Engineer: The target is a response regulatory domain-containing protein: MGAMSDVVKHESGDVSVRKARILLYSDDRNVREKVRFAVGPTTHGQPIEWTETATHAAVTERLDNGTFDLVILDGEAAKVGGMAVARQMKHELYACPPILLLVGRPGDAWLATWSEADAAVSHPLDPFVVRDAVDSFFAPATA

The starting binder is a nanobody, numbered sequentially rather than by an antibody scheme: QVQLQESGGGLVQPGGSLRLSCAASGTSFSYGVMGWYRQAPGKERELVASISLAGRTNYAESVEGRFTISRDNVKNTLYLQMNSLKPEDTAMYYCRDKISGSWGQGTQVTVSS

In silico complex, binder last:
Amino acid sequence: MGAMSDVVKHESGDVSVRKARILLYSDDRNVREKVRFAVGPTTHGQPIEWTETATHAAVTERLDNGTFDLVILDGEAAKVGGMAVARQMKHELYACPPILLLVGRPGDAWLATWSEADAAVSHPLDPFVVRDAVDSFFAPATA
Amino acid sequence: QVQLQESGGGLVQPGGSLRLSCAASGTSFSYGVMGWYRQAPGKERELVASISLAGRTNYAESVEGRFTISRDNVKNTLYLQMNSLKPEDTAMYYCRDKISGSWGQGTQVTVSS
């Protein structure tokens, strides 16, 4: 009688290390740098692949040509604010990625809800709050 | 400062249902992902479910299909509908604002015959 062998395909610790793809929109380079510095290179140990954009047209082009796990929109962007971009994304994308909106002040949270953003963080950006907000969209490796 | 108050816990038989509520109040409106956590005796607190401002949800594998998280952004209230309860679901359940890090005081759920 042939042995019933049970060959288990074992995942190594490095199998399927997928990067978290994050699109970051602000016309202000300092805002983009503050966000990236606050979050750092990983979220819950998952490496992050950042795509930075400074214009609405660049946001549209990147969304048309790629997929993202999180989109961070600066609601204070000078020419086209992140709320307008968020509403356009919700209207135009089949599967709109989660949206983190950077709002001008804490009292603007109602407007973030109205724009259907998934979360909001107010300016001036607190690095711990920004990091926690980004981390809230990703599962810990063991959870 | 955000204050969170849970309610709706209690004693229920296996297979029963409970609905937990978490009222959020304070000087700031919650902008973020909210979660339910639980802690059984002798265990670490673990995430049960989370929900974003726009209604995106995540569930622990152990409760998926049985528990439903929801929120009312007008009332600032978070809910957890727990169906098909098992003795293993016995724990103190906590509401959390994941961005501010604030926790509620907890509500006890006990599932036993």

Where does it sit?

Analyst: Its CDR2 loop gathers around target Asp118, CDR1 reaches target Ala109, Ala120, Ser136 and Phe137, and CDR3 rests on the helix carrying target Ala133 and Ser136. All structures and binding changes here are computed predictions, not measurements. Each mutant is built on the best design so far, called the reference.

Engineer: Begin with Tyr31Arg, Gly32Arg and Ser52Asn. Tyr31 touches target Ala109 and Ala120, Gly32 grazes target Asp118 and Ala119, and Ser52 hydrogen-bonds to that aspartate. Is this mutant a tighter or looser binder?

Analyst: Far looser, by prediction. No reliable binding arrangement emerges. Two arginines may crowd the site despite the nearby negative charge, but the three replacements cannot be judged separately.

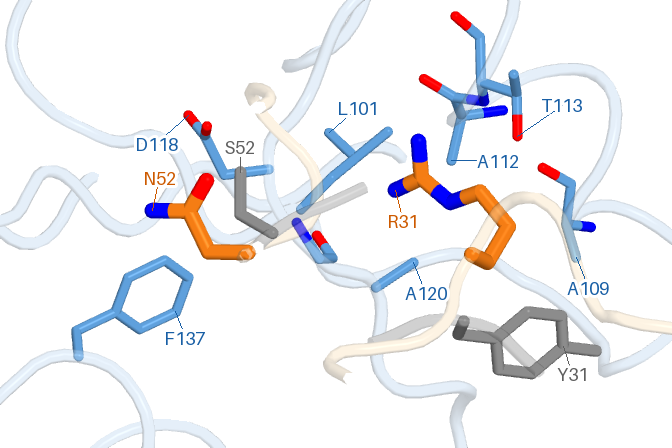
Tyr31Arg and Ser52Asn are laid onto the reference pose near target Ala109 and Asp118, with old side chains gray, new ones orange and target residues blue. Throughout, dashed lines are the polar contacts of just the one model drawn; the text follows the consensus of the predictions, so the two can differ.

Engineer: Take Gly32Ala with Val33Gly. Gly32 skims target Ala119, and Val33 lies against target Ser136 and Phe137. Does the mutant bind more tightly or more loosely?

Analyst: Much more loosely in the prediction, with no trustworthy placement. Removing valine probably costs nonpolar contact, while alanine may add a methyl group where space is scarce.

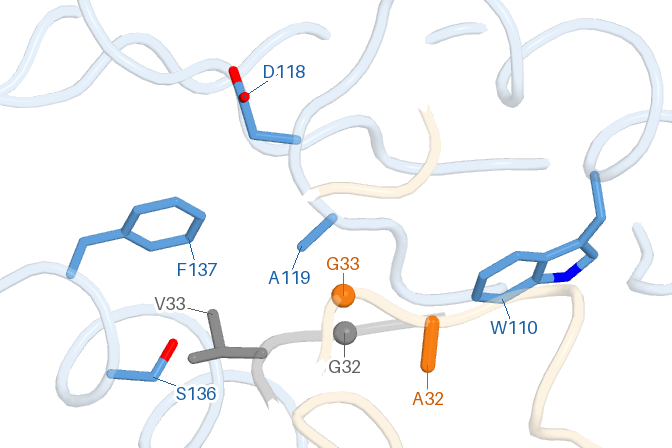
Val33Gly and Gly32Ala appear with target Asp118, Ala119, Ser136 and Phe137.

Engineer: Next are Asn58Gln and Lys98Thr. Asn58 has no steady contact, and Lys98 leans on target Ser136. How is the favorability of binding affected?

Analyst: It is predicted to rise, and this mutant becomes the reference. Gln58 brushes target Phe137, and Thr98 keeps the serine contact. Binder Arg96 gains a salt bridge to target Asp132, while binder Ile99 leaves target Ala133. The shorter threonine may let CDR3 settle differently, though either replacement could be responsible.

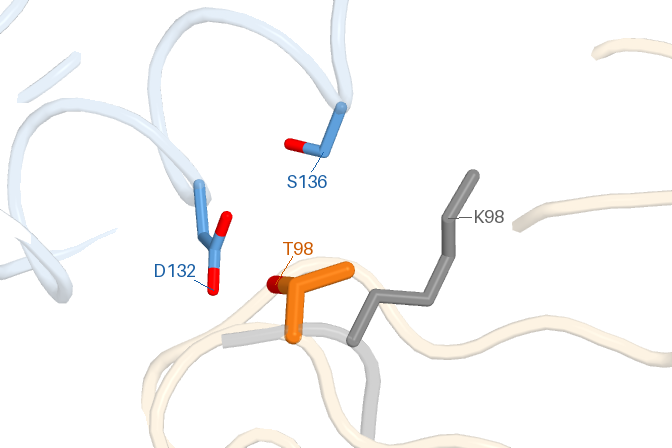
Lys98Thr is shown beside target Asp132 and Ser136.

Engineer: Evaluate the effect on affinity of Tyr31Leu, Ser52Arg and Arg96Pro. The old residues engage target Ala109, Asp118 and Asp132, respectively.

Analyst: Predicted affinity falls sharply, and the binder has no dependable pose. Proline cannot make the salt bridge and may distort the base of CDR3, while arginine may be too long for the serine's space.

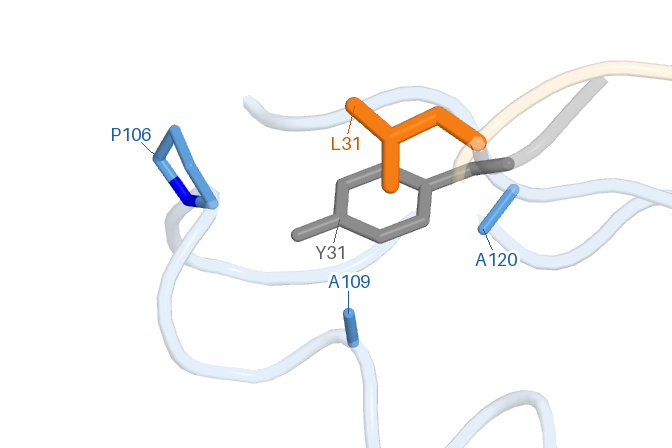
Tyr31Leu is overlaid on the reference pose near target Pro106, Ala109 and Ala120.

Engineer: Consider Ser30Asp with Ile99Trp. Ser30 has no lasting partner, and Ile99 now touches target Val129. Does this mutant bind less well than the reference?

Analyst: Yes, less well as modelled, so it is dropped. Trp99 spreads over target Val103, Pro106, Ala109, Ala120, Val121 and Ser122, and contacts appear elsewhere, while Asp30 stays unengaged. These contacts do not explain the decline. Added negative charge near an acidic target is one possibility.

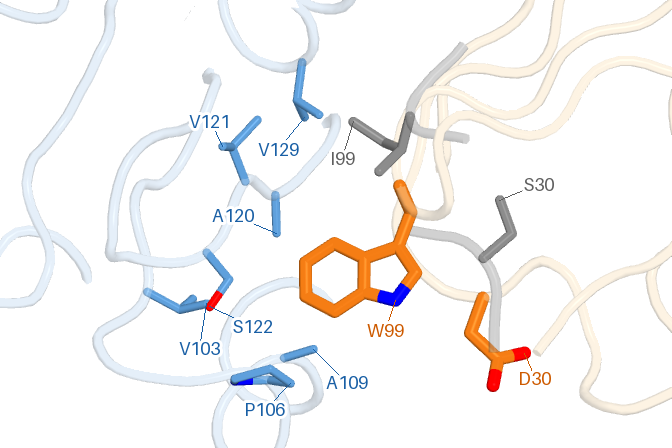
Ile99Trp and Ser30Asp are drawn with target Val103, Pro106, Ala109, Val121 and Val129.

Engineer: Now Leu53Arg, Ile99Trp and Gly101Asn. Leu53 sits against target Ala112 and Asp118, Ile99 against target Val129, and Gly101 has no steady contact. Tighter or looser?

Analyst: Far tighter, by prediction, making this the reference. Arg53 hydrogen-bonds to target Thr113 and the backbone of target Ala117, keeping the backbone bond to target Asp118. Trp99 covers the largely nonpolar patch around target Pro106, and Asn101 takes over target Val129.

The pose shifts: binder Leu47 reaches target His44 and binder Ser50 bonds to the backbone of target Ser136, while binder Ser52 and Arg56 each give up an earlier hydrogen bond. Since tryptophan also occurs in the previous mutant, its value may depend on the accompanying replacements.

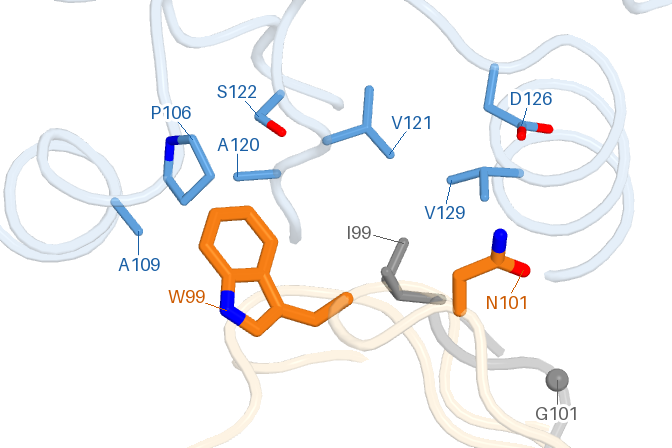
Ile99Trp and Gly101Asn appear with target Pro106, Ala109, Val121, Asp126 and Val129.

Engineer: With Gly32Thr and Val33Leu, is the target held more tightly or more loosely? Gly32 now grazes target Ala119 and Ala120, and Val33 still meets target Ser136 and Phe137.

Analyst: Far more loosely, the prediction says. It yields no convincing complex. Both replacements add bulk, which may push CDR1 off a closely fitting surface.

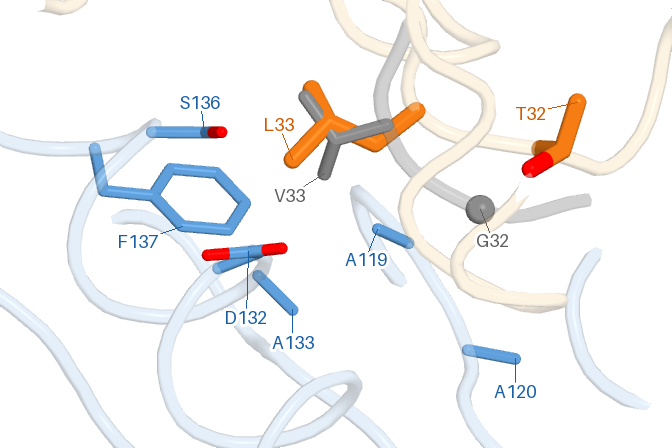
Val33Leu and Gly32Thr are placed on the reference pose by target Ala119, Ala120, Ser136 and Phe137.

Engineer: How do Thr98Tyr and Trp99Ile affect the favorability of binding? Thr98 rests on target Asp132 and Ala133, and Trp99 spans the patch around target Pro106.

Analyst: Computed favorability drops steeply, and the placement becomes uncertain. Isoleucine probably cannot cover what the broad indole ring covers, and tyrosine may be too large beside the target helix.

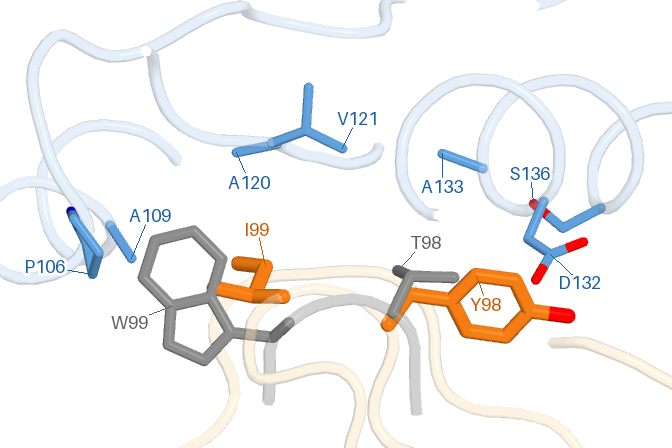
Trp99Ile and Thr98Tyr are shown with target Pro106, Val121, Asp132 and Ala133.

Engineer: Evaluate Arg53Lys with Arg56Glu. Arg53 bonds to target Thr113, Ala117 and Asp118. Arg56 forms a salt bridge with that aspartate, touches target Pro98 and Phe137, and lies near the like charge of target Lys90.

Analyst: Expected affinity decreases greatly, with no reliable pose to inspect. Glutamate might suit target Lys90, but it likely turns attraction to target Asp118 into repulsion. Lys53 also offers fewer hydrogen-bonding options than arginine.

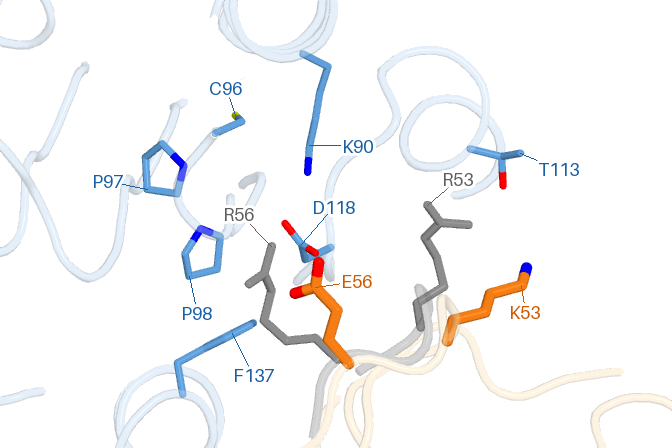
Arg56Glu and Arg53Lys are superimposed on the reference pose near target Lys90, Thr113 and Asp118.

Engineer: Does the mutant with Tyr59Thr and Trp99Phe bind less well? Tyr59 only brushes target Ala139 and Pro140, while Trp99 covers the patch that includes target Val103.

Analyst: Yes, much less well in the model. Thr59 keeps the light contacts, and Phe99 holds most of the patch but misses target Val103. Binder Ala54 loses its backbone bond to target Asp118, and binder Glu61 leaves target Ala141. The smaller ring may loosen the overall seating, although Tyr59Thr could contribute.

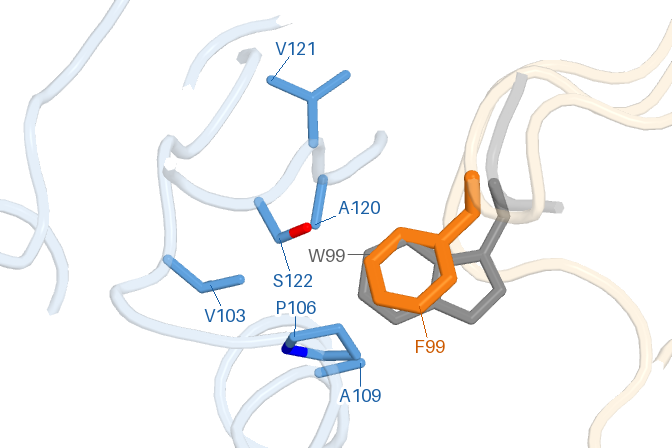
Trp99Phe is drawn with target Val103, Pro106, Ala109 and Ala120 through Ser122.

Engineer: Take Gly32Ile alone, where glycine lightly touches target Ala119 and Ala120. Is it tighter or looser than the reference?

Analyst: It is predicted to be far looser, with no credible placement, and here a single replacement is responsible. Neighboring binder Tyr31 pairs backbone to backbone with target Ala120 in the reference, so there is probably little room for a side chain. The loop may also need glycine's backbone flexibility.

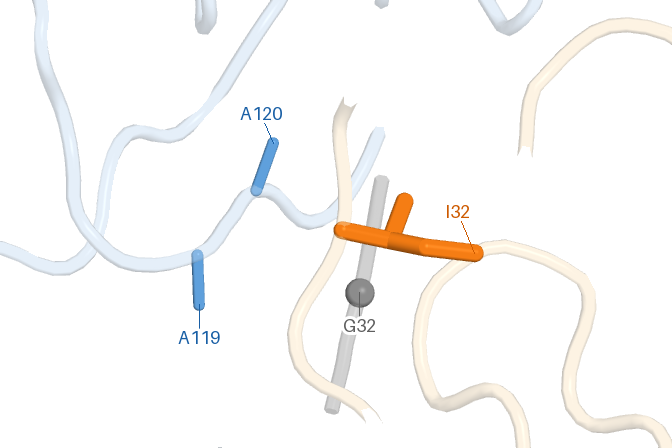
Gly32Ile appears beside target Ala119 and Ala120.

Engineer: Next come Tyr31Ile, Gln58Leu and Thr98His. Tyr31 lies on target Ala109, and Thr98 on target Asp132 and Ala133. Gln58 touches target Phe137 and Phe138, bonding to the former's backbone. Does this bind more tightly or more loosely?

Analyst: Much more loosely, as computed, and the pose is unresolved. Leucine cannot supply glutamine's side-chain hydrogen bond, and the other replacements alter shapes at contact points. Any of them could matter.

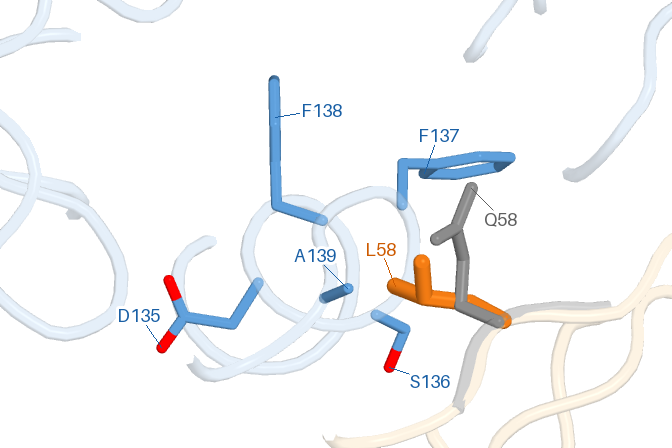
Gln58Leu is laid onto the reference pose along target Asp135 through Ala139.

Engineer: What happens to the favorability of binding with Tyr31Leu and Ser52Thr? Tyr31 contacts target Ala109 and Ala120. Ser52 sits against target Asp118 and Phe137, bonding to the aspartate's backbone.

Analyst: It goes down in the prediction, so the reference stands. Leu31 preserves tyrosine's contacts, and Thr52 keeps its neighbors but lacks the hydrogen bond. Binder Ala54 also loses its bond to target Asp118, and binder Trp99 slips off target Pro106. Threonine's extra methyl may disturb CDR2, though its effect is not isolated.

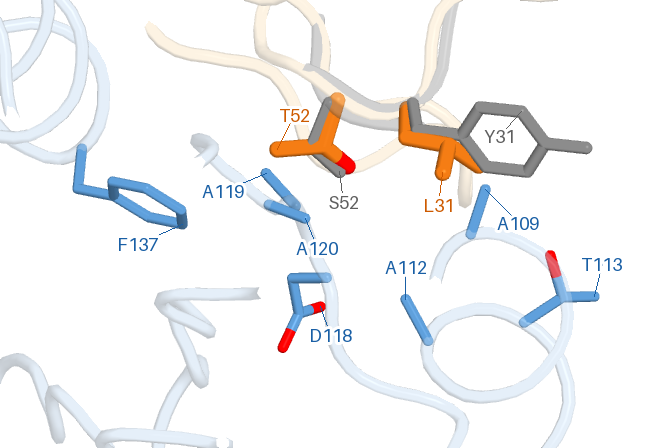
Tyr31Leu and Ser52Thr are shown with target Ala109, Asp118, Ala120 and Phe137.

Engineer: Evaluate Gly32Val, Ser52Lys and Gln58Leu. Gly32 skims target Ala119 and Ala120, while Ser52 and Gln58 bond to the target backbone at Asp118 and Phe137.

Analyst: Modelled affinity decreases steeply, and no dependable arrangement remains. Valine and lysine probably overfill tight spaces, and leucine removes a hydrogen-bonding group.

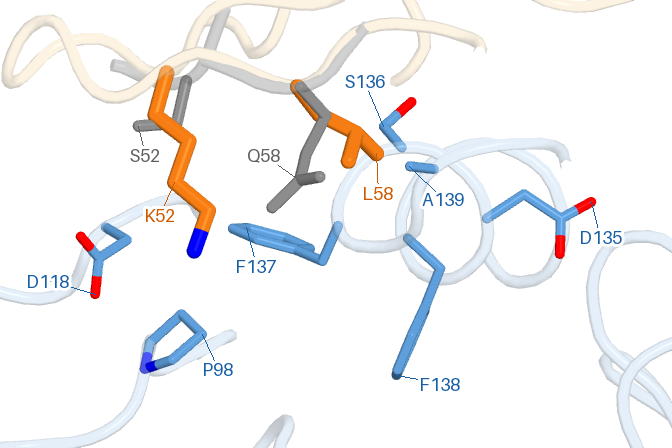
Gln58Leu and Ser52Lys are overlaid on the reference pose near target Asp118, Phe137 and Phe138.

Engineer: Consider Ala54Asn. Ala54 rests against target Asp118 and shares a backbone hydrogen bond with it. Does the mutant bind less well?

Analyst: No, it is predicted to bind better, and it becomes the reference. Asn54 stays against target Asp118 and hydrogen-bonds to its side chain in place of the backbone pairing. An amide is a good donor for a carboxylate, which plausibly explains the gain.

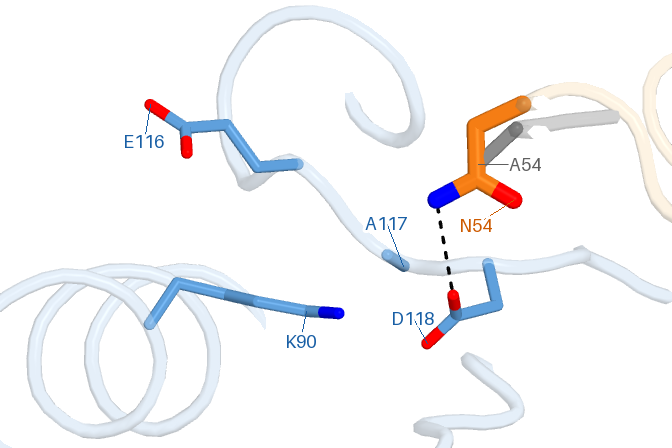
Ala54Asn is drawn with target Lys90, Glu116, Ala117 and Asp118.

Engineer: Take Gly32Phe, Tyr59Trp and Arg96Met. Gly32 grazes target Ala119 and Ala120, Tyr59 brushes target Ala139 and Pro140, and Arg96 pairs with target Asp132. Tighter or looser?

Analyst: Far looser, by prediction, without a trustworthy pose. Methionine cannot form the salt bridge, and phenylalanine likely crowds CDR1, consistent with every other mutant at position 32. The part played by Trp59 is unclear.

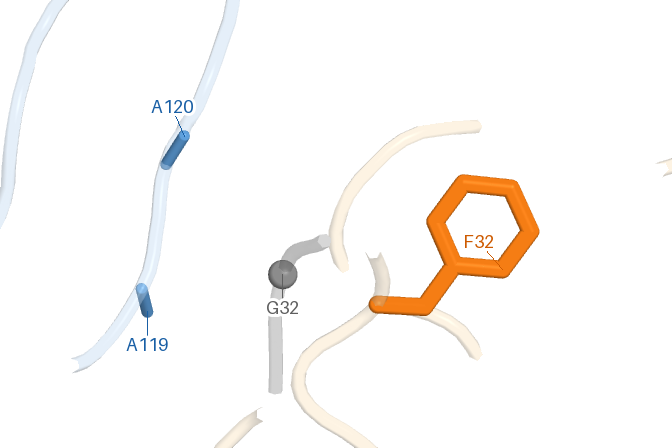
Gly32Phe is set on the reference pose beside target Ala119 and Ala120.

Engineer: Which design is best overall?

Analyst: The one carrying Leu53Arg, Ala54Asn, Asn58Gln, Lys98Thr, Ile99Trp and Gly101Asn. Its interface is confidently modelled, and it is predicted to bind far better than the start: QVQLQESGGGLVQPGGSLRLSCAASGTSFSYGVMGWYRQAPGKERELVASISRNGRTQYAESVEGRFTISRDNVKNTLYLQMNSLKPEDTAMYYCRDTWSNSWGQGTQVTVSS

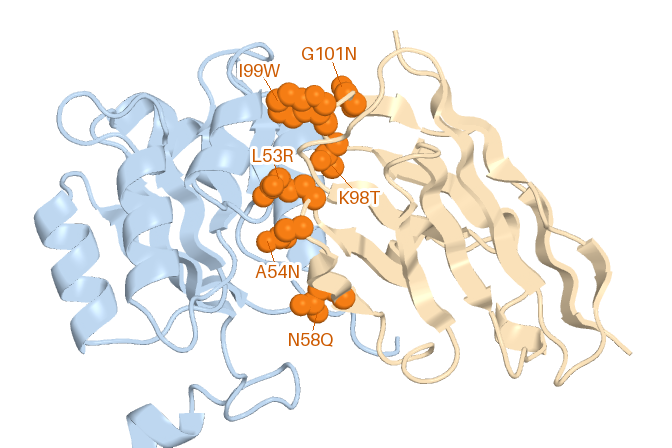
The whole final complex shows the target in pale blue and the binder in pale orange, with side chains that differ from the start as orange spheres.

Engineer: What does this target want from a binder?

Analyst: The predictions favor hydrogen-bond donors and positive charge around target Asp118, supplied by a small Ser52, Arg53, Asn54 and Arg56. They favor a close CDR1 fit, with Tyr31 on target Ala109, glycine at 32, and Val33 against target Ser136 and Phe137. Binder Ser50 and Gln58 bond to the backbone of those last two residues, while the framework meets target His44, Pro140 and Ala141.

In CDR3, the favored combination is Arg96 paired with target Asp132, a compact Thr98, a broad Trp99 ring across the patch around target Val103 and Pro106, and Asn101 on target Val129.

The predictions argue against a side chain at binder position 32, extra bulk at 52 or 98, an acid at 56, a nonpolar residue at 58, losing Arg96 or shrinking Trp99. Only Gly32Ile and Ala54Asn are assessed alone, so the other preferences are inferred from combined replacements.